Single replacements in a nanobody against a YncE family protein

The target is a YncE family protein from Actinomycetota, and the sequence shown may be one domain of it: MGDTKVAVVSLEDYSVRWLEGVGLGPRHVVLSPDGRWLYSTNNKGGTVSKVDTTTGEVVADVSTGSQPRSMDISTDGTALYVVNYGSDSMTKLATDGMRELDEVPTGANPIGISYDDSTGRVWVASYAGTIDVYDEVI
The starting binder is a nanobody, numbered here sequentially along the chain rather than by an antibody scheme: DVQLVESGGGVVQPGGSLRLSCVASGYTFDILSMGWYRQAPGKEREKVAHIFEKGSLSYADSAKGRFTISRDESKNTVYLQMNSLRPEDTAAYYCRAFLRSTNTSYWGQGTLVTVSS

Co-folded model of the target and the binder:
Amino acid sequence: MGDTKVAVVSLEDYSVRWLEGVGLGPRHVVLSPDGRWLYSTNNKGGTVSKVDTTTGEVVADVSTGSQPRSMDISTDGTALYVVNYGSDSMTKLATDGMRELDEVPTGANPIGISYDDSTGRVWVASYAGTIDVYDEVI
Amino acid sequence: DVQLVESGGGVVQPGGSLRLSCVASGYTFDILSMGWYRQAPGKEREKVAHIFEKGSLSYADSAKGRFTISRDESKNTVYLQMNSLRPEDTAAYYCRAFLRSTNTSYWGQGTLVTVSS
Repeated sequence: MGDTKVAVVSLEDYSVRWLEGVGLGPRHVVLSPDGRWLYSTNNKGGTVSKVDTTTGEVVADVSTGSQPRSMDISTDGTALYVVNYGSDSMTKLATDGMRELDEVPTGANPIGISYDDSTGRVWVASYAGTIDVYDEVI
Repeated sequence: DVQLVESGGGVVQPGGSLRLSCVASGYTFDILSMGWYRQAPGKEREKVAHIFEKGSLSYADSAKGRFTISRDESKNTVYLQMNSLRPEDTAAYYCRAFLRSTNTSYWGQGTLVTVSS
């Protein structure tokens, strides 16, 4: 199912609302720390969408790499770290303007990512069973 | 260690072209990827283009269709052909080499590109 929408589920009664217009094949979502912004990796589209959670409006949809999968957001909400499963890379995006700041190679087929604010490190797990560590990108 | 030297920057009118070069020297056998980044005054440095060890290419959205990264492995040199230049492309352009053994980078000194009429 190649949808372009993301479900919002109420924890009170489990009702569902849909955020529409994200890129093709949403795979993973994260929220900004203040809850204002939702970010979606769009696997088939090769993009990341930024959505205003108050209005439901998609305010940006930008390229990252092939088959983006997992992502993490910095503690202050200023940067996204996205693994590109099909491109064997990790992309850093600035959340203000959704601009691509950096891209680094990873192991083959990266599937998991975690940003550790206390050390400034990014940890990437790859399908082949490797874990790579990156110091905050210079 | 790796040293990177950029060249080819300059002043050009909108719509013009420039070709940047980056020559790598030193322990170059450990390089996984090379790329071009740019930093305009008062802005964060941002990716422009990358070329990976196996030859795959990656471009920022702002560069697609206008810029081309290429590599001459015999000379340890990476190029950025910049066409259809715009005033917003004005920046210092930096070459970067990403190293496998340390997952860290070396950076060049930068070359200035100014696009104005």
Every structure and every binding outcome described below is computed by a model; none has been measured.

The first step is S58T, in CDR2 of the nanobody. In the starting design, S58 hydrogen-bonds to the target's E103. The predicted interaction between the target and the S58T variant is essentially unaffected, so the baseline stays as it is. T58 keeps the hydrogen bond to E103 and also rests against that residue. Threonine carries the same kind of hydroxyl as serine, which probably explains why the exchange is neutral; the extra methyl group brings no predicted gain.

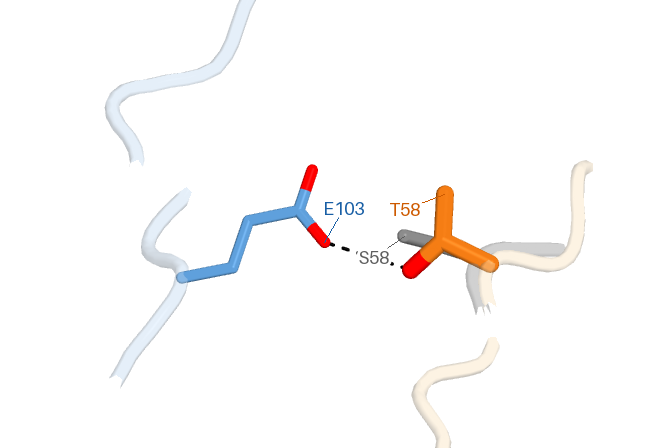
S58T beside the target's E103, with the old side chain in gray, the new one in orange and the target in blue. Here and below, any dashes link polar atoms that lie close in one sampled model; some don't hold up in repeat predictions, and the text doesn't count them.

The next step moves to CDR1 with S33G. S33 sits near the target's P105 and makes only marginal contact with it. As a result of S33G, predicted affinity decreases, and the baseline keeps its serine. G33 has no lasting contact with the target. Other contacts fade in the same model: the backbone pairing of the binder's K47 with the target's E100, the hydrogen bond from R96 to the backbone of E103, and the packing of F98 against Y134. Glycine has no side chain and makes a loop more flexible, so a less well-held CDR1 is a plausible cause, though the contacts alone do not prove it.

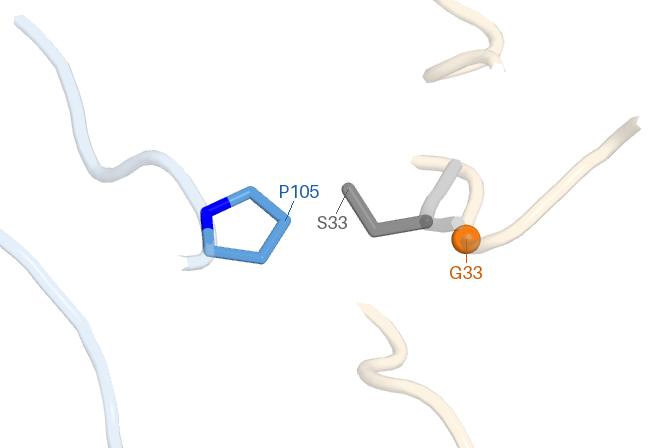
S33G and the target's P105.

S58D returns to the CDR2 position whose serine hydrogen-bonds to the target's E103. So, the S58D variant versus the baseline: the variant is predicted to bind far more weakly, and it is set aside. The model does not place this complex with any confidence, so its contacts cannot be read. The likely reason is charge. Aspartate is negative, and so are E103 and E100 on this part of the target, whereas the neutral hydroxyl of serine or threonine can sit beside them without repulsion.

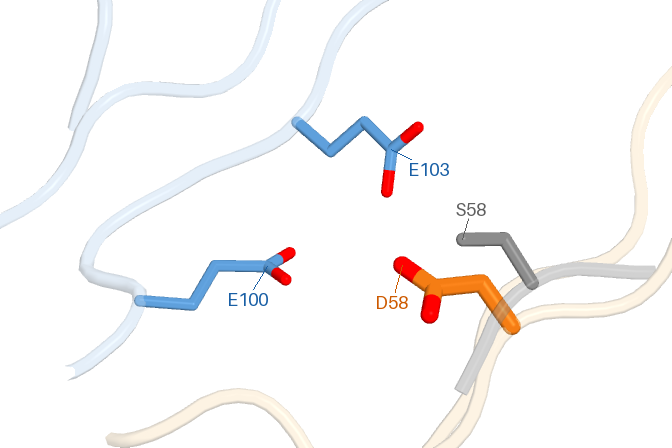
S58D with the target's E100 and E103.

Step four is H50N, also in CDR2. H50 hydrogen-bonds through its side chain to the backbone of the target's E103 and packs against the same residue. The interaction between the target and the H50N variant benefits, according to the prediction, and N50 becomes part of the baseline. N50 keeps the hydrogen bond to the backbone of E103 and adds one to the E103 side chain. A compact amide that can satisfy both parts of one glutamate is a reasonable explanation for the gain, even though the histidine ring's packing is given up.

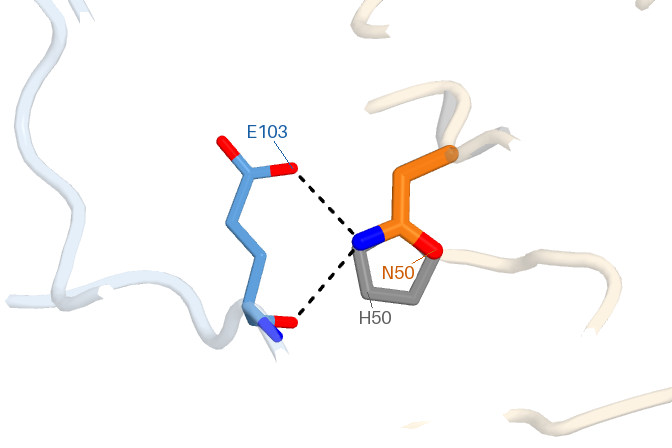
H50N at the target's E103.

With N50 in place, S33F puts a large aromatic ring in CDR1, where S33 packs lightly on the target's P105. As a result of S33F, predicted affinity falls sharply, and S33 is retained. F33 still packs on P105, so the local contact survives. The losses lie around it: the hydrogen bonds from the binder's Y37 and N50 to the backbone of E103 disappear, as does the packing of F52 on E103. The ring is probably too bulky for this spot and disturbs its neighbors.

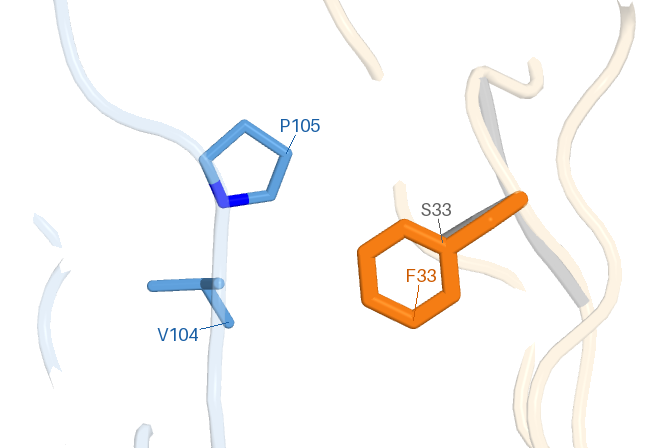
S33F near the target's V104 and P105, with the old binder laid onto the new pose.

F98L trims a side chain in CDR3. F98 packs against three target residues, V104, P105 and Y134. So, the F98L variant versus the baseline: the variant is predicted to bind much more weakly, and F98 stays. L98 still reaches V104 and P105 but no longer touches Y134, and Y37 loses its hydrogen bond to the backbone of E103. Leucine is greasy enough for this patch but is smaller and not aromatic, so the missing contact with the tyrosine ring is the likely cost.

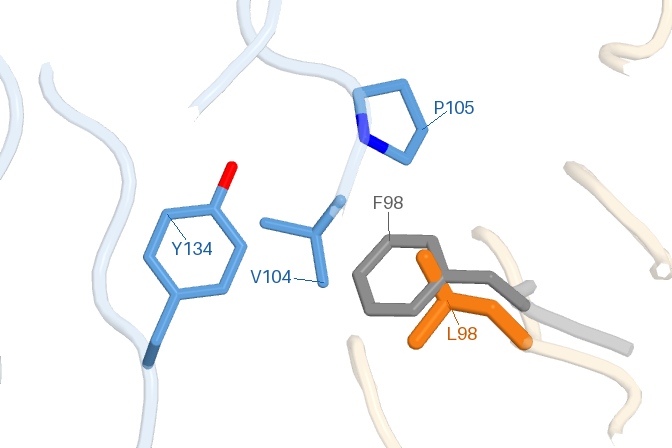
F98L with the target's V104, P105 and Y134.

S58F tests an aromatic side chain at the CDR2 position where S58 hydrogen-bonds to the target's E103. The predicted interaction between the target and the S58F variant suffers badly, and the serine remains in the baseline. Again the model settles on no trustworthy arrangement of the complex, so there are no contacts to compare. Phenylalanine is much larger than serine and cannot offer a side-chain hydrogen bond to E103; either property could be to blame, and the model does not separate them.

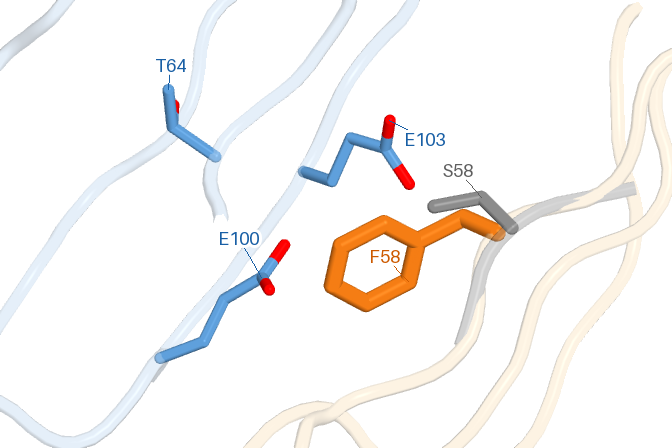
S58F near the target's T64, E100 and E103, with the variant laid onto the earlier design's pose.

L32T exchanges a hydrophobic CDR1 residue for a smaller, polar one. L32 packs on the target's P105. As a result of L32T, predicted affinity increases, and T32 joins N50 in the baseline. T32 still packs on P105. The more visible change is in CDR3, where the binder's R100 now packs on P105 and T106 and hydrogen-bonds to the backbone of T106, while R96 gives up its hydrogen bond to the backbone of E103. The smaller side chain may leave R100 freer to settle on the target, but that link is an inference.

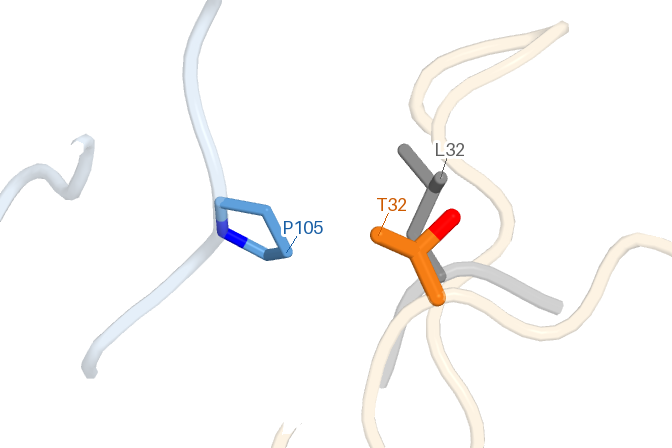
L32T and the target's P105.

K54D reverses a charge in CDR2. K54 makes no steady contact with the target. So, the K54D variant versus the baseline: the two are predicted to bind about equally well, and K54 is kept. D54 makes no steady contact either. A side chain that stays clear of the target has little to gain or lose directly, and here even a switch from positive to negative goes unnoticed.

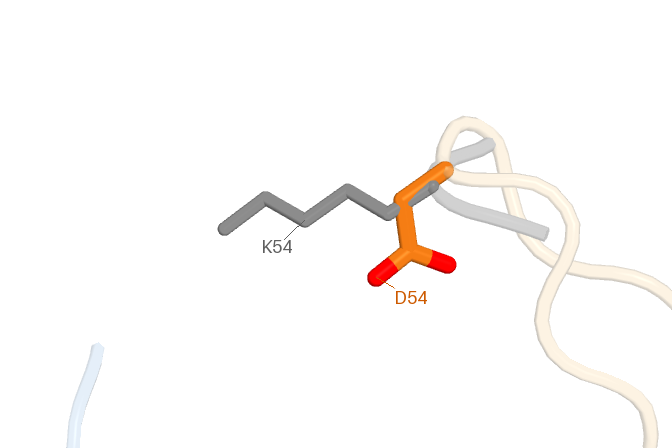
K54D, with no target residue close enough to be drawn.

S33K brings a long, positively charged side chain to the CDR1 position where S33 packs on the target's P105. The interaction between the target and the S33K variant suffers heavily in the prediction, and S33 stays. K33 in fact gains a hydrogen bond to the backbone of E103 and still packs on P105, while the neighboring T32 loses its contact with P105. These contacts do not account for so large a drop. Size is the simplest suspicion, since the bulky F33 also fares very poorly here.

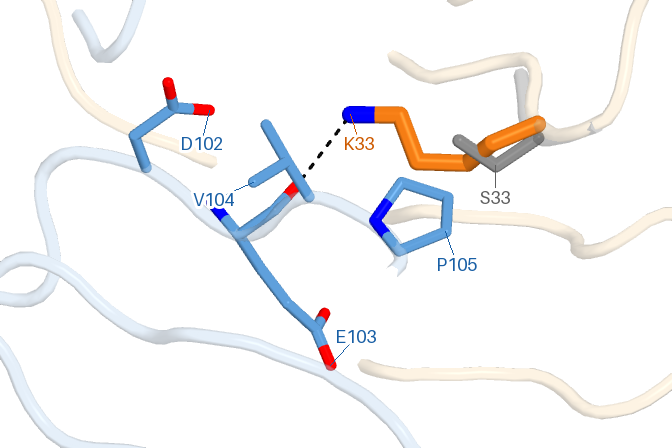
S33K among the target's D102, E103, V104 and P105.

R100N shortens a CDR3 side chain with several roles. In the current baseline, R100 packs on the target's P105 and T106, hydrogen-bonds to the backbone of T106 and forms a salt bridge with D132. As a result of R100N, predicted affinity decreases, and the arginine is retained. N100 only grazes P105, T106 and Y134. Asparagine is polar but short and uncharged, so it cannot replace the salt bridge, which probably accounts for much of the loss.

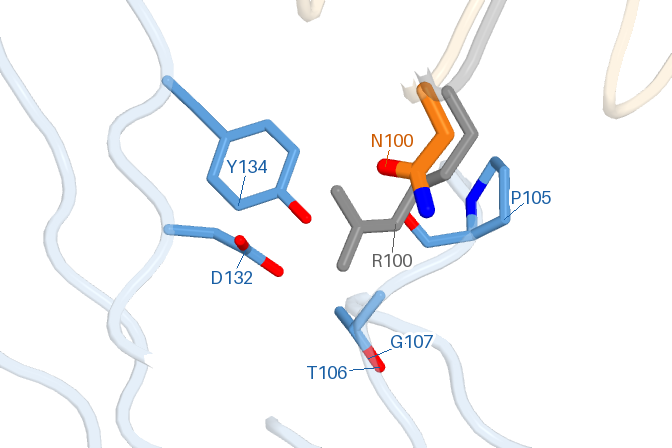
R100N with the target's P105, T106, G107, D132 and Y134.

T32E revisits the replaced CDR1 position, where T32 packs on the target's P105. So, the T32E variant versus the baseline: they are predicted to bind about the same, and T32 is kept. E32 also packs on P105, with no other change of note. Proline is uncharged, so a negative side chain beside it has no obvious partner and no obvious opponent, which fits the neutral result.

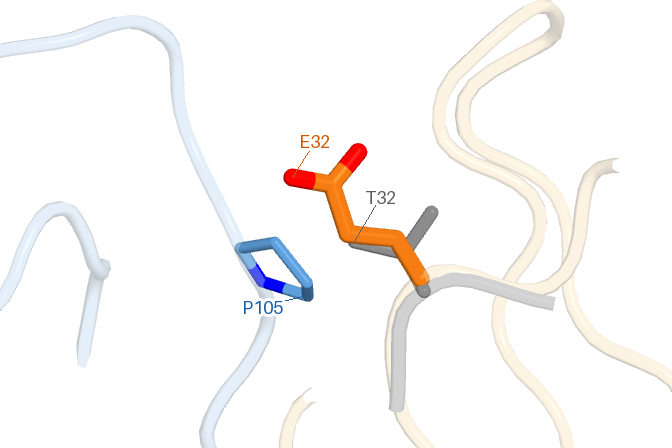
T32E and the target's P105.

N103W places a large aromatic side chain in CDR3. N103 hydrogen-bonds through its side chain to the backbone of the target's V133 and packs on Y134. The predicted interaction between the target and the N103W variant suffers, and N103 remains. W103 gains packing on T106 and D132 and keeps its contact with Y134, but the hydrogen bond to V133 is gone. Nearby, T32 and R100 both lose their packing on P105, and R100 loses its hydrogen bond to the backbone of T106, although R96 recovers one to the backbone of E103. The added surface probably comes at the expense of its neighbors' polar contacts.

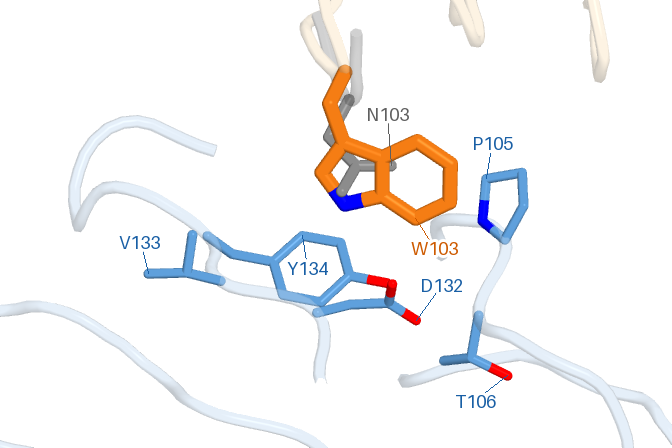
N103W with the target's P105, T106, D132, V133 and Y134.

R100V removes both the charge and the length of the CDR3 arginine, which touches the target's P105 and T106 and pairs with D132. As a result of R100V, predicted affinity drops steeply, and R100 stays. V100 packs on P105 alone. R96 gains a hydrogen bond to the backbone of E103, while the binder's E44 loses its salt bridge with R99. Valine can neither pair with the negative D132 nor hydrogen-bond through its side chain, the likely reason it does even worse than asparagine.

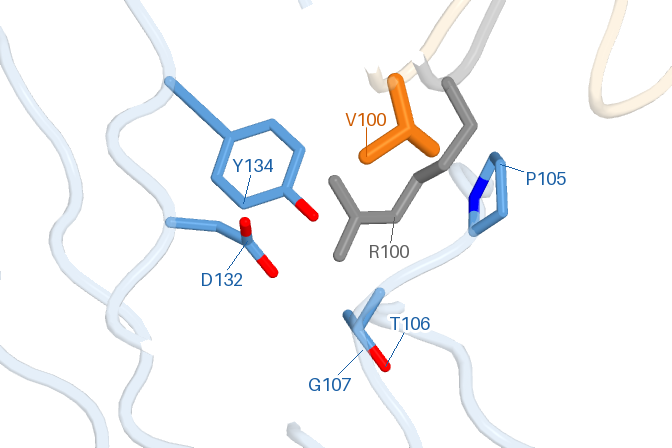
R100V with the target's P105, T106, G107, D132 and Y134.

N50Q lengthens the CDR2 amide by one carbon. N50 hydrogen-bonds to both the backbone and the side chain of the target's E103. So, the N50Q variant versus the baseline: the variant is predicted to bind far more weakly, and N50 is kept. Q50 holds the backbone hydrogen bond and packs on E103 but loses the bond to its side chain. T32 also loses P105, and E44 loses R99. Because the chemical group is the same, the extra length is the probable culprit.

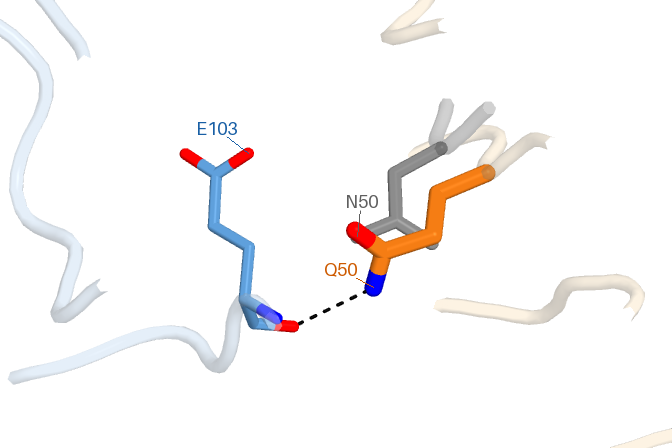
N50Q at the target's E103.

The best design overall is therefore the starting nanobody with H50N and L32T, and it is predicted to bind far better than the start: DVQLVESGGGVVQPGGSLRLSCVASGYTFDITSMGWYRQAPGKEREKVANIFEKGSLSYADSAKGRFTISRDESKNTVYLQMNSLRPEDTAAYYCRAFLRSTNTSYWGQGTLVTVSS

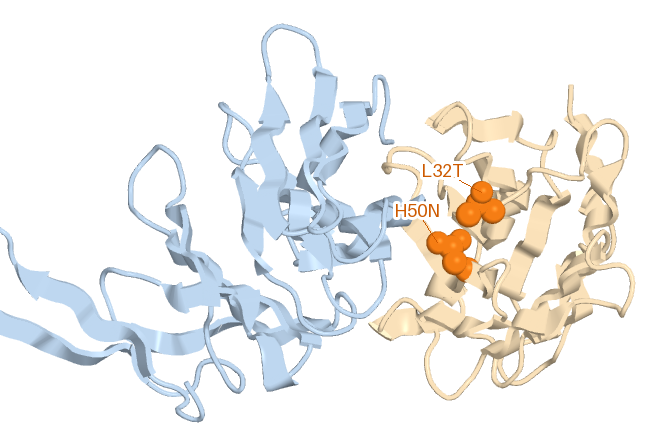
The whole final complex, with the target in pale blue, the binder in pale orange and the side chains that differ from the start as orange spheres.

What the predictions favor is a binder that matches a charged strand and a small greasy patch beside it. At the target's E103, they favor short, neutral, hydrogen-bonding side chains: asparagine at 50, and serine or threonine at 58. A longer amide at 50, or a negative or large aromatic side chain at 58, is best avoided. Beside P105, position 33 wants to stay small but not as bare as glycine, while position 32 accepts threonine or glutamate equally, with threonine predicted to be better than leucine. F98 should remain aromatic to cover V104, P105 and Y134. R100 should remain long and positive to reach T106 and D132, and N103 is better left as a modest polar residue than enlarged to tryptophan. Position 54, away from the target, tolerates either charge tried. The framework also contributes in the final model: K47 pairs with E100 and E103, E44 and E46 pair with R99, and Y37 hydrogen-bonds to D102. None of those residues was varied, so their importance is inferred from contacts alone.